The surface this nanobody covers on its target, an ABC transporter substrate-binding protein from an Alphaproteobacteria bacterium, is mostly helical, with contributions from strands and loops. It mixes small and hydrophobic side chains with threonines, tyrosines and several charged groups.

Target sequence: MIQRLLLLSAFALFFSLIEGTPRSLAATNDPASIVSDLGSRAIAAMPNGDTAAANQKRFRELFRQYFDVEACARFALGTYWRTATAVQRQEFVELYEDYVIVGYSTALRALGGASFEVLGSQSDGEAVTVSSRVQINGGAAIRVNWRLNPTNHGYKVTDVLVNGISTASTQHSELVSVIQRHNGHVPSLLVAMREKNASNGILR

Starting nanobody: EVQLVESGGGLVQAGGSLRLFCAASGFTSNTLLEAWLRQAPGKRREWVALIILFGIIVYADSVKDRFTISRDNAKNTVSLQMNSLKPEDTAIYFCARADNPYTLLWGQGTQVTVSS

A model of the two together, with the target as the first chain:
Amino acid sequence: MIQRLLLLSAFALFFSLIEGTPRSLAATNDPASIVSDLGSRAIAAMPNGDTAAANQKRFRELFRQYFDVEACARFALGTYWRTATAVQRQEFVELYEDYVIVGYSTALRALGGASFEVLGSQSDGEAVTVSSRVQINGGAAIRVNWRLNPTNHGYKVTDVLVNGISTASTQHSELVSVIQRHNGHVPSLLVAMREKNASNGILR
Amino acid sequence: EVQLVESGGGLVQAGGSLRLFCAASGFTSNTLLEAWLRQAPGKRREWVALIILFGIIVYADSVKDRFTISRDNAKNTVSLQMNSLKPEDTAIYFCARADNPYTLLWGQGTQVTVSS
């Protein structure tokens, strides 16, 4: 079901013609509009003809565009971010992106068609929480809340809560547990992540 | 080739419990998604419980607090504990698994019938 394509009116066509840019970022400096755009683009069904690399590239671009990736990666490592070298941090951010992208793309593709609806937003200081609902296969609903913080490049997502459970906190617990099993040795996490990402896995 | 086999279905009275199992025949330590779905007579298949995104577990609202999905890595199984069963839970239950971002594997299903 594609509500945005249903019987586009002259208003919708006229707006498209006078738009000087996909002003979704400029016109969507509002957090709710940002999440609406992201949800629509992320939920779109994956074409069967695309290669694995093309699909992952698309989700990587979405992640980089809408998320504060370094803030997310930094939170995921917690205190170990400070003990990592600059080279290790850079590699971790890349591995972290792969870790996240494989998880999202697998979930969306495996569930098939879904619809996405923003329900509202609420400010908390400078942060904003956007509430949304994902309908899967027409019968089940998942409550997804998005935490956005202002940055020099507008609002960016820093956490996603699925039915009230923070993905940022879950990521942190998973990744830090690997480091702790290796006596605080951050390079051991990087090795584990390279292996997991190579097998299309998520650290568990 | 990995195959999924469901077991544990059967007939149970309302208020009772059942535990479903999904066994995989191959090595699956790098699973990206695991799910239970169900299909009642004349209805569309609907998801029931999911393990997604970094191990996050999600339940359909109709089964929340009654059903529990869990994974046993040693036995290479995923299970669904179903408590406080209702007649509307009557359905064929399917497990599904994704070990890569492109392929979803399905089991053949196991019947659950809840009598009043």

Nothing here has been assayed: the structures and all effects on binding are a model's predictions. Numbering is sequential along each chain and follows no antibody scheme. Each round changes the running best, initially the starting nanobody.

Q: Binder Ile56, in CDR2, rests against target Val162 and Thr167. If I56P were made, would you expect a stronger or weaker binder?

A: Much weaker, by prediction. The model cannot place the variant reliably. Proline may both remove hydrophobic contact and distort the loop.

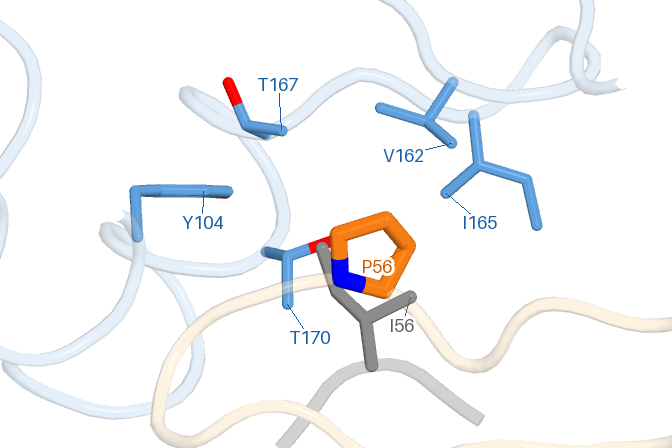
I56P near target Val162 and Thr167, with the old side chain gray, the new one orange and target residues blue. These views use one predicted model apiece and draw its polar contacts as dashes; the text follows the consensus of the predictions, so the two can differ.

Q: Binder Ser29, in CDR1, has no lasting contact, while Val58, in CDR2, meets target Ile142. Does S29L/V58P make the modelled binder stickier?

A: No, less sticky, and its placement is uncertain. Proline may disrupt the backbone facing Ile142, but neither change is tested alone.

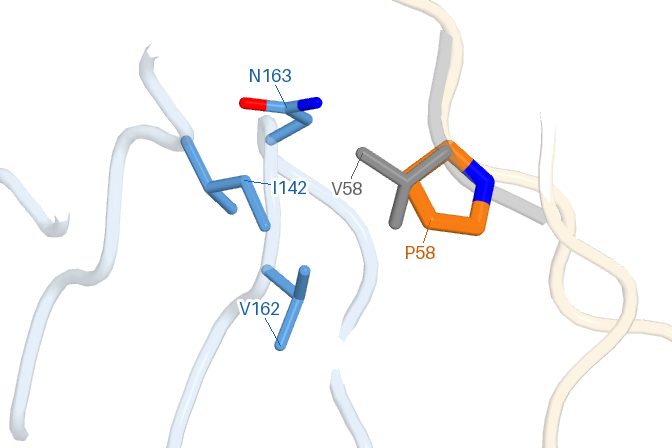
V58P, overlaid on the earlier pose, near target Ile142, Val162 and Asn163.

Q: Binder Ile57, in CDR2, does not consistently touch the target. Does I57R reduce the predicted hold?

A: No, the hold is about the same. Arginine finds no partner either, which may explain the tolerance. The starting design remains the running best.

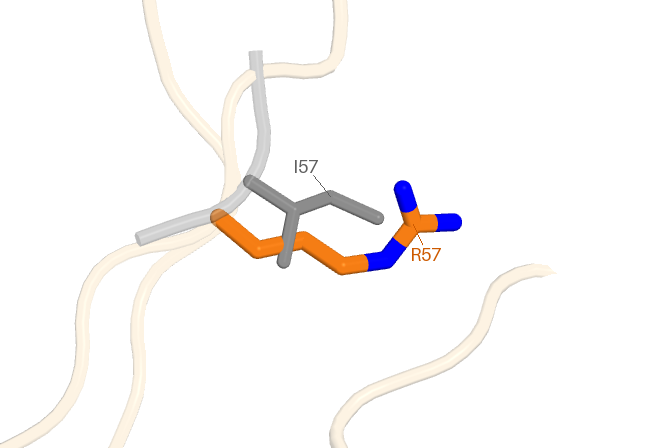
I57R, with no target residue close enough to draw.

Q: Binder Phe54, in CDR2, lies among target Tyr99, Thr167, Thr170 and Gln171. True or false: with F54W, predicted binding falls below that of the running best.

A: False; it is predicted to bind better, and F54W is kept. Tryptophan retains those neighbors, reaches target Val100, Gly103 and Tyr104, and hydrogen bonds to Tyr99. The larger ring probably fills this partly polar site better, and it offers an NH that phenylalanine lacks.

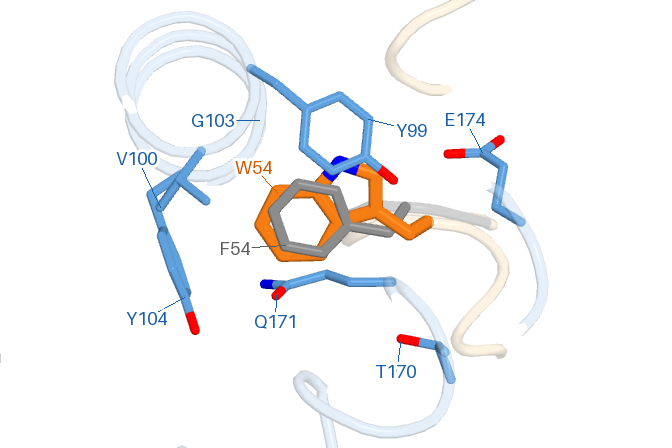
F54W among target Tyr99, Val100, Gly103, Tyr104 and Gln171.

Q: Binder Ile52, in CDR2, sits against target Ala107. Were the binder to carry I52V, how would it fare in the model?

A: Likely on par with the running best, so Ile52 stays. The shorter valine only grazes Ala107, and binder Trp54 loses target Gly103, apparently at little cost.

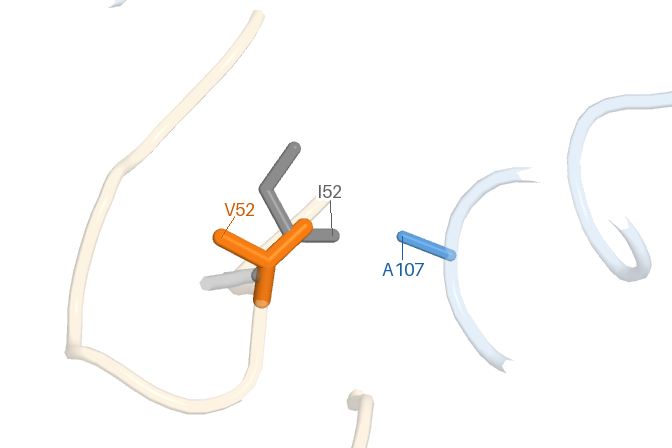
I52V beside target Ala107.

Q: Binder Leu33, in CDR1, covers target Ala110. Is the L33N variant predicted to bind more tightly or more loosely than the running best?

A: Neither; it does about as well, and Leu33 stays. Asparagine contacts target Thr106 and hydrogen bonds to its backbone, perhaps offsetting the lost hydrophobic contact.

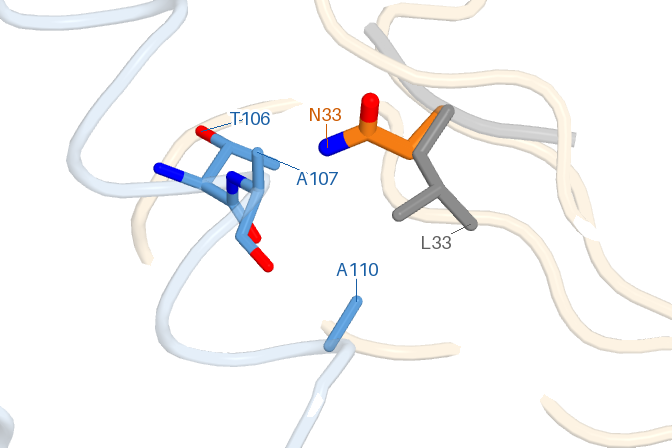
L33N near target Thr106, Ala107 and Ala110.

Q: Binder Leu32, in CDR1, leans on target Val102 and Thr106. Would you expect L32H to give a stronger or weaker binder?

A: Stronger, by prediction, and L32H is kept. Histidine holds both contacts and adds target Gly103. In CDR3, binder Asp99 gains a salt bridge to target Lys196, and binder Pro101 meets target Ser105. A flat ring may fit well where glycine leaves the helix surface open.

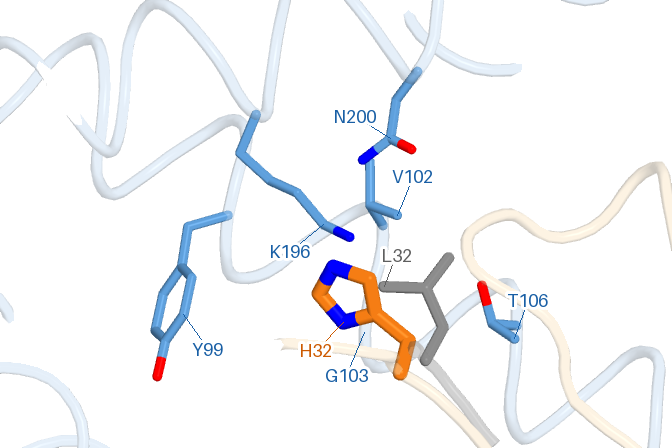
L32H near target Val102, Gly103, Thr106 and Lys196.

Q: Binder Ser29 now just brushes target Lys196. Does S29W make the modelled binder stickier?

A: Yes, stickier, and S29W is kept. Tryptophan spreads across target Glu174, Leu175, Val178, Ala192 and Met193. It probably buries a largely hydrophobic helical patch that serine is too small to cover.

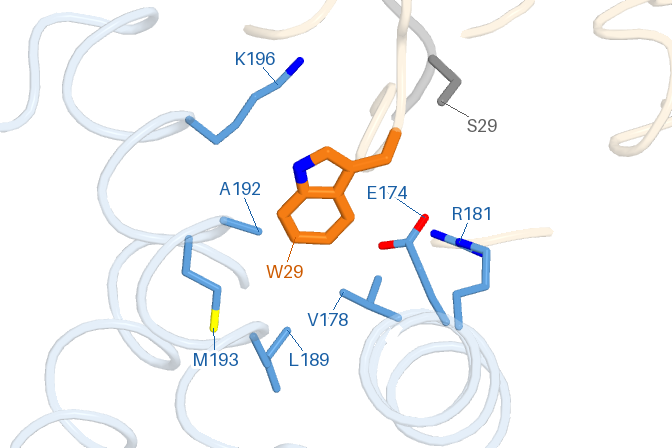
S29W near target Glu174, Val178, Ala192 and Met193.

Q: Binder Ile52 contacts target Ala107, and binder Pro101 lies against target Ser105 and Thr106. Does I52V/P101F reduce the predicted hold?

A: Yes, greatly. The binder shifts, Val52 has no lasting contact, and Phe101 only skims target Arg109. Since I52V alone is tolerated in an earlier design, suspicion falls on replacing the compact, rigid proline.

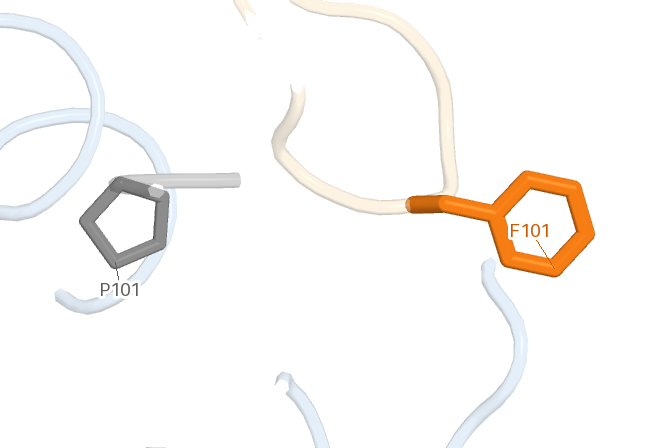
P101F, with the old binder overlaid on the new pose and no target residue near enough to draw.

Q: Binder Tyr102, in CDR3, touches target Ala52 and Asn55. True or false: with Y102F, predicted binding falls below that of the running best.

A: True, it is predicted to bind less well. Phenylalanine keeps both contacts and adds target Gln56, while CDR1 contacts rearrange. The local contacts do not explain the loss.

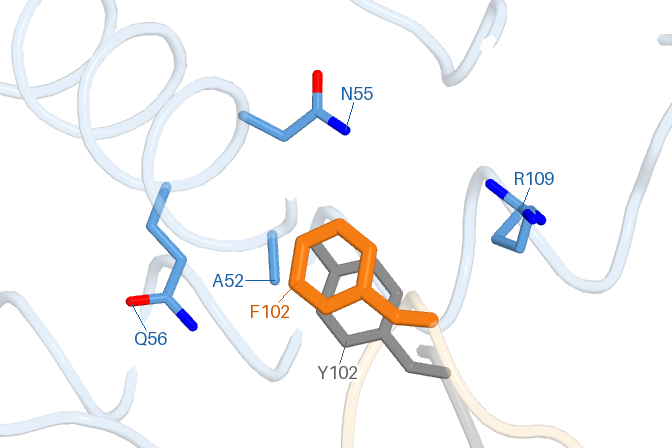
Y102F near target Ala52, Asn55, Gln56 and Arg109.

Q: Neither binder Thr31, in CDR1, nor Ile57 steadily engages the target. With T31G/I57P, how would the binder fare in the model?

A: Likely better than the running best, and both changes are kept. Gly31 has no partner and Pro57 only grazes target Asn163 and Ile165. Target Lys196 gains contact with binder Trp29 and His32 while losing it with binder Asn30 and Asp99. Altered backbone preferences may settle the loops, but neither change can be credited alone.

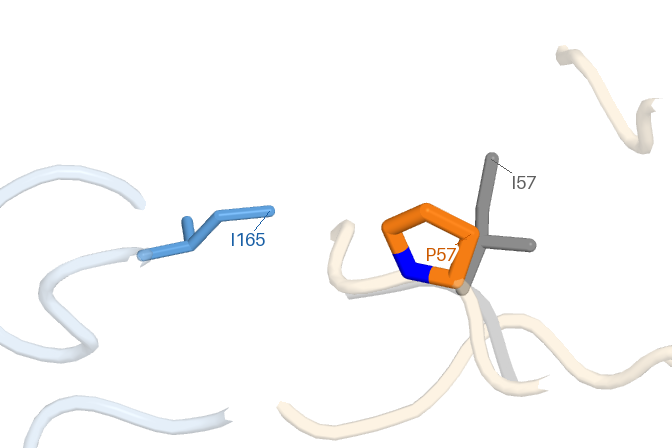
I57P beside target Ile165.

Q: Binder Leu33 contacts target Ala110, and binder Pro101 now meets target Ser105 and Arg109. Is L33K/P101Y predicted to bind more tightly or more loosely?

A: Far more loosely. The binder adopts a different pose, with Lys33 unengaged and Tyr101 on target Glu174, Leu175, Val178, Ala192 and Lys196. That is the patch binder Trp29 occupies in the running best, so these contacts probably come at the expense of a better arrangement.

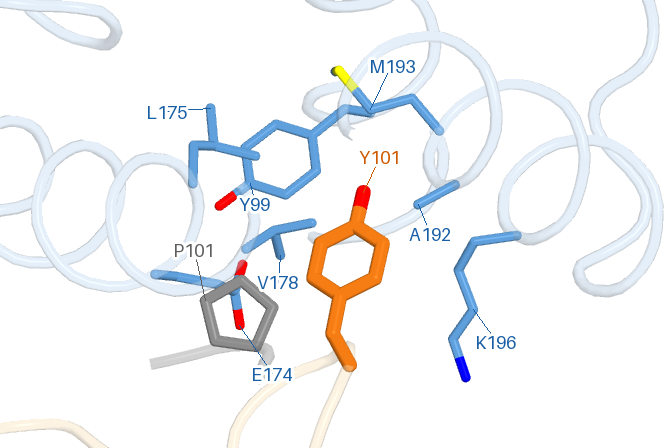
P101Y near target Glu174, Leu175, Val178 and Ala192, with the old binder overlaid on the new pose.

Q: In CDR1, binder Thr28 brushes target Arg181, while Trp29 covers target Glu174, Leu175, Val178, Ala192, Met193 and Lys196. Would you expect T28E/W29Y to give a stronger or weaker binder?

A: Weaker, by prediction. Glu28 reaches target Val178 and Ala192 and hydrogen bonds with Arg181 and His182, but Tyr29 loses Leu175. The smaller ring or the cost of partly burying a charge may outweigh the new bonds.

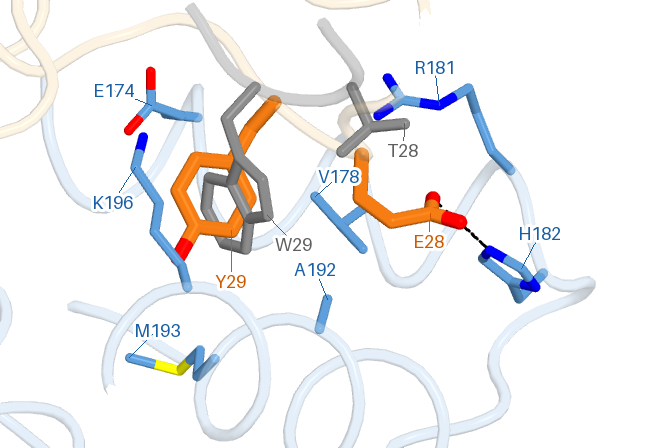
T28E/W29Y near target Val178, Arg181, His182 and Met193.

Q: Binder Leu53, in CDR2, nestles against target Tyr104, Ala107 and Thr167, with a backbone hydrogen bond to Thr170. Does L53P make the modelled binder stickier?

A: No, far less sticky. Proline contacts target Gly103 and Ala107, but the other interactions disappear. Its short ring and missing backbone NH plausibly account for the loss.

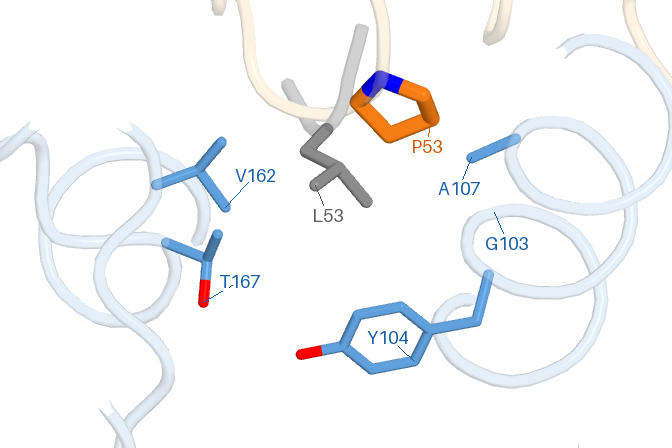
L53P near target Gly103, Tyr104, Ala107 and Thr167.

Q: Binder Tyr59, in CDR2, lightly touches target Ala140, and binder Pro101 rests on target Ser105 and Arg109. Does Y59F/P101T reduce the predicted hold?

A: Yes, sharply. Neither new residue keeps a contact, the binder shifts, and its Trp29 loses target Glu174, Leu175 and Val178. Threonine is small, so if position 101 is responsible, lost rigidity may matter more than bulk.

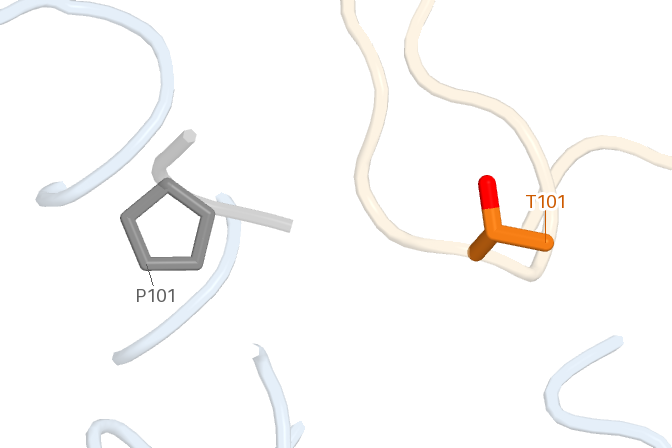
P101T, with the old binder overlaid on the new pose and no target residue within drawing range.

Q: Binder Tyr102 now contacts only target Ala52. True or false: with Y102F in this background, predicted binding falls below that of the running best.

A: False; it is predicted to bind about as well, and Tyr102 stays. Phenylalanine touches target Ala52 and Asn55. The cost of removing the hydroxyl may depend on the surrounding design.

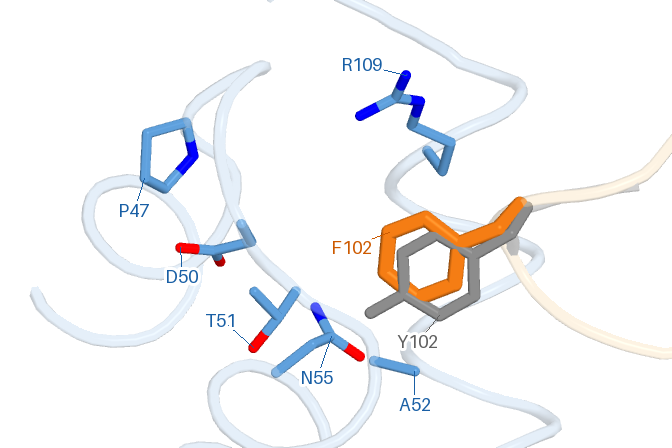
Y102F near target Pro47, Ala52, Asn55 and Arg109.

Q: Binder Tyr59 still skims target Ala140, and binder Pro101 still meets target Ser105 and Arg109. With Y59W/P101F, how would the binder fare in the model?

A: Likely far worse than the running best. Trp59 only brushes Ala140, Phe101 finds no steady partner, and a shift again pulls binder Trp29 off much of its patch. This too suggests that the proline helps set the pose.

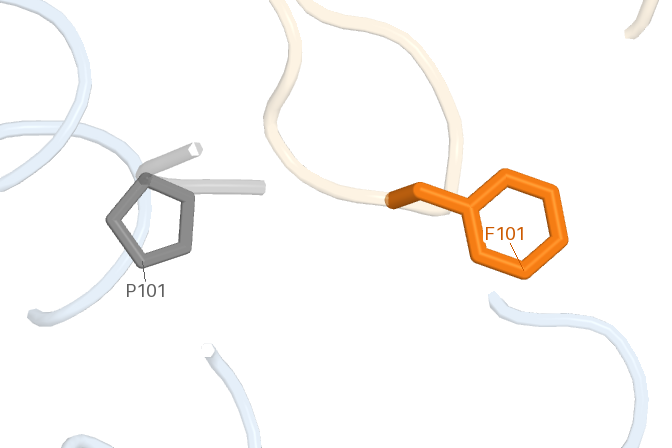
P101F, with the old binder superimposed on the new pose and no target residue close enough to show.

Q: Binder Asp99, in CDR3, makes a backbone hydrogen bond to target Asn200. Is D99S predicted to bind more tightly or more loosely?

A: More loosely. Serine keeps that bond, so the contacts do not explain the result. Losing a negative charge near target Lys196 is one possibility.

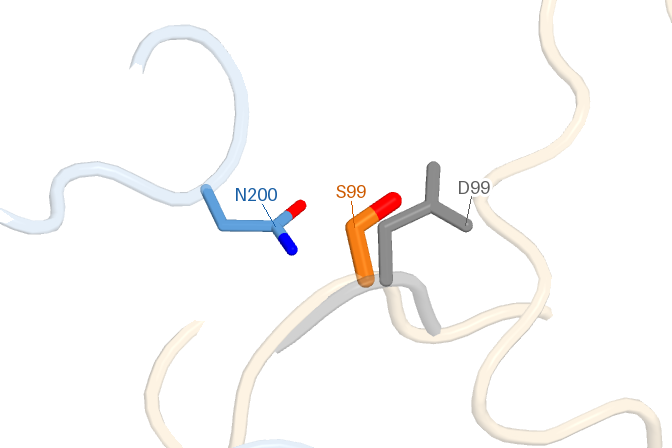
D99S beside target Asn200.

The best design overall carries S29W/T31G/L32H/F54W/I57P. It is predicted to bind far better than the start, with a confidently modelled interface.

Final sequence: EVQLVESGGGLVQAGGSLRLFCAASGFTWNGHLEAWLRQAPGKRREWVALIILWGIPVYADSVKDRFTISRDNAKNTVSLQMNSLKPEDTAIYFCARADNPYTLLWGQGTQVTVSS

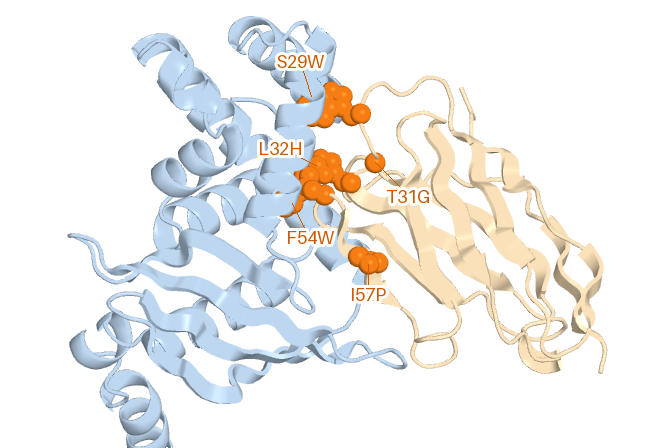
The final complex, with the target pale blue, the binder pale orange and side chains that differ from the start as orange spheres.

The predictions favor large aromatic anchors against this target's helices: binder Trp29 on the patch around target Leu175, Val178 and Met193, and binder Trp54 hydrogen bonded to target Tyr99. Binder His32 supplies a flat, polar ring that lies over target Gly103 and hydrogen bonds to Lys196. Aliphatic side chains at binder positions 33, 52, 53, 56 and 58 cover the neighboring hydrophobic surface, although 33 tolerates asparagine and 52 valine. Binder Gly31 and Pro57 are favored as a pair, and Asp99 and Tyr102 are worth retaining.

The predictions argue against proline at binder positions 53 and 56, and possibly 58. They also favor keeping binder Pro101: every variant replacing it moves the binder and fares far worse, though each carries a second change. New contacts are not enough when they come with a poorer fit at position 29.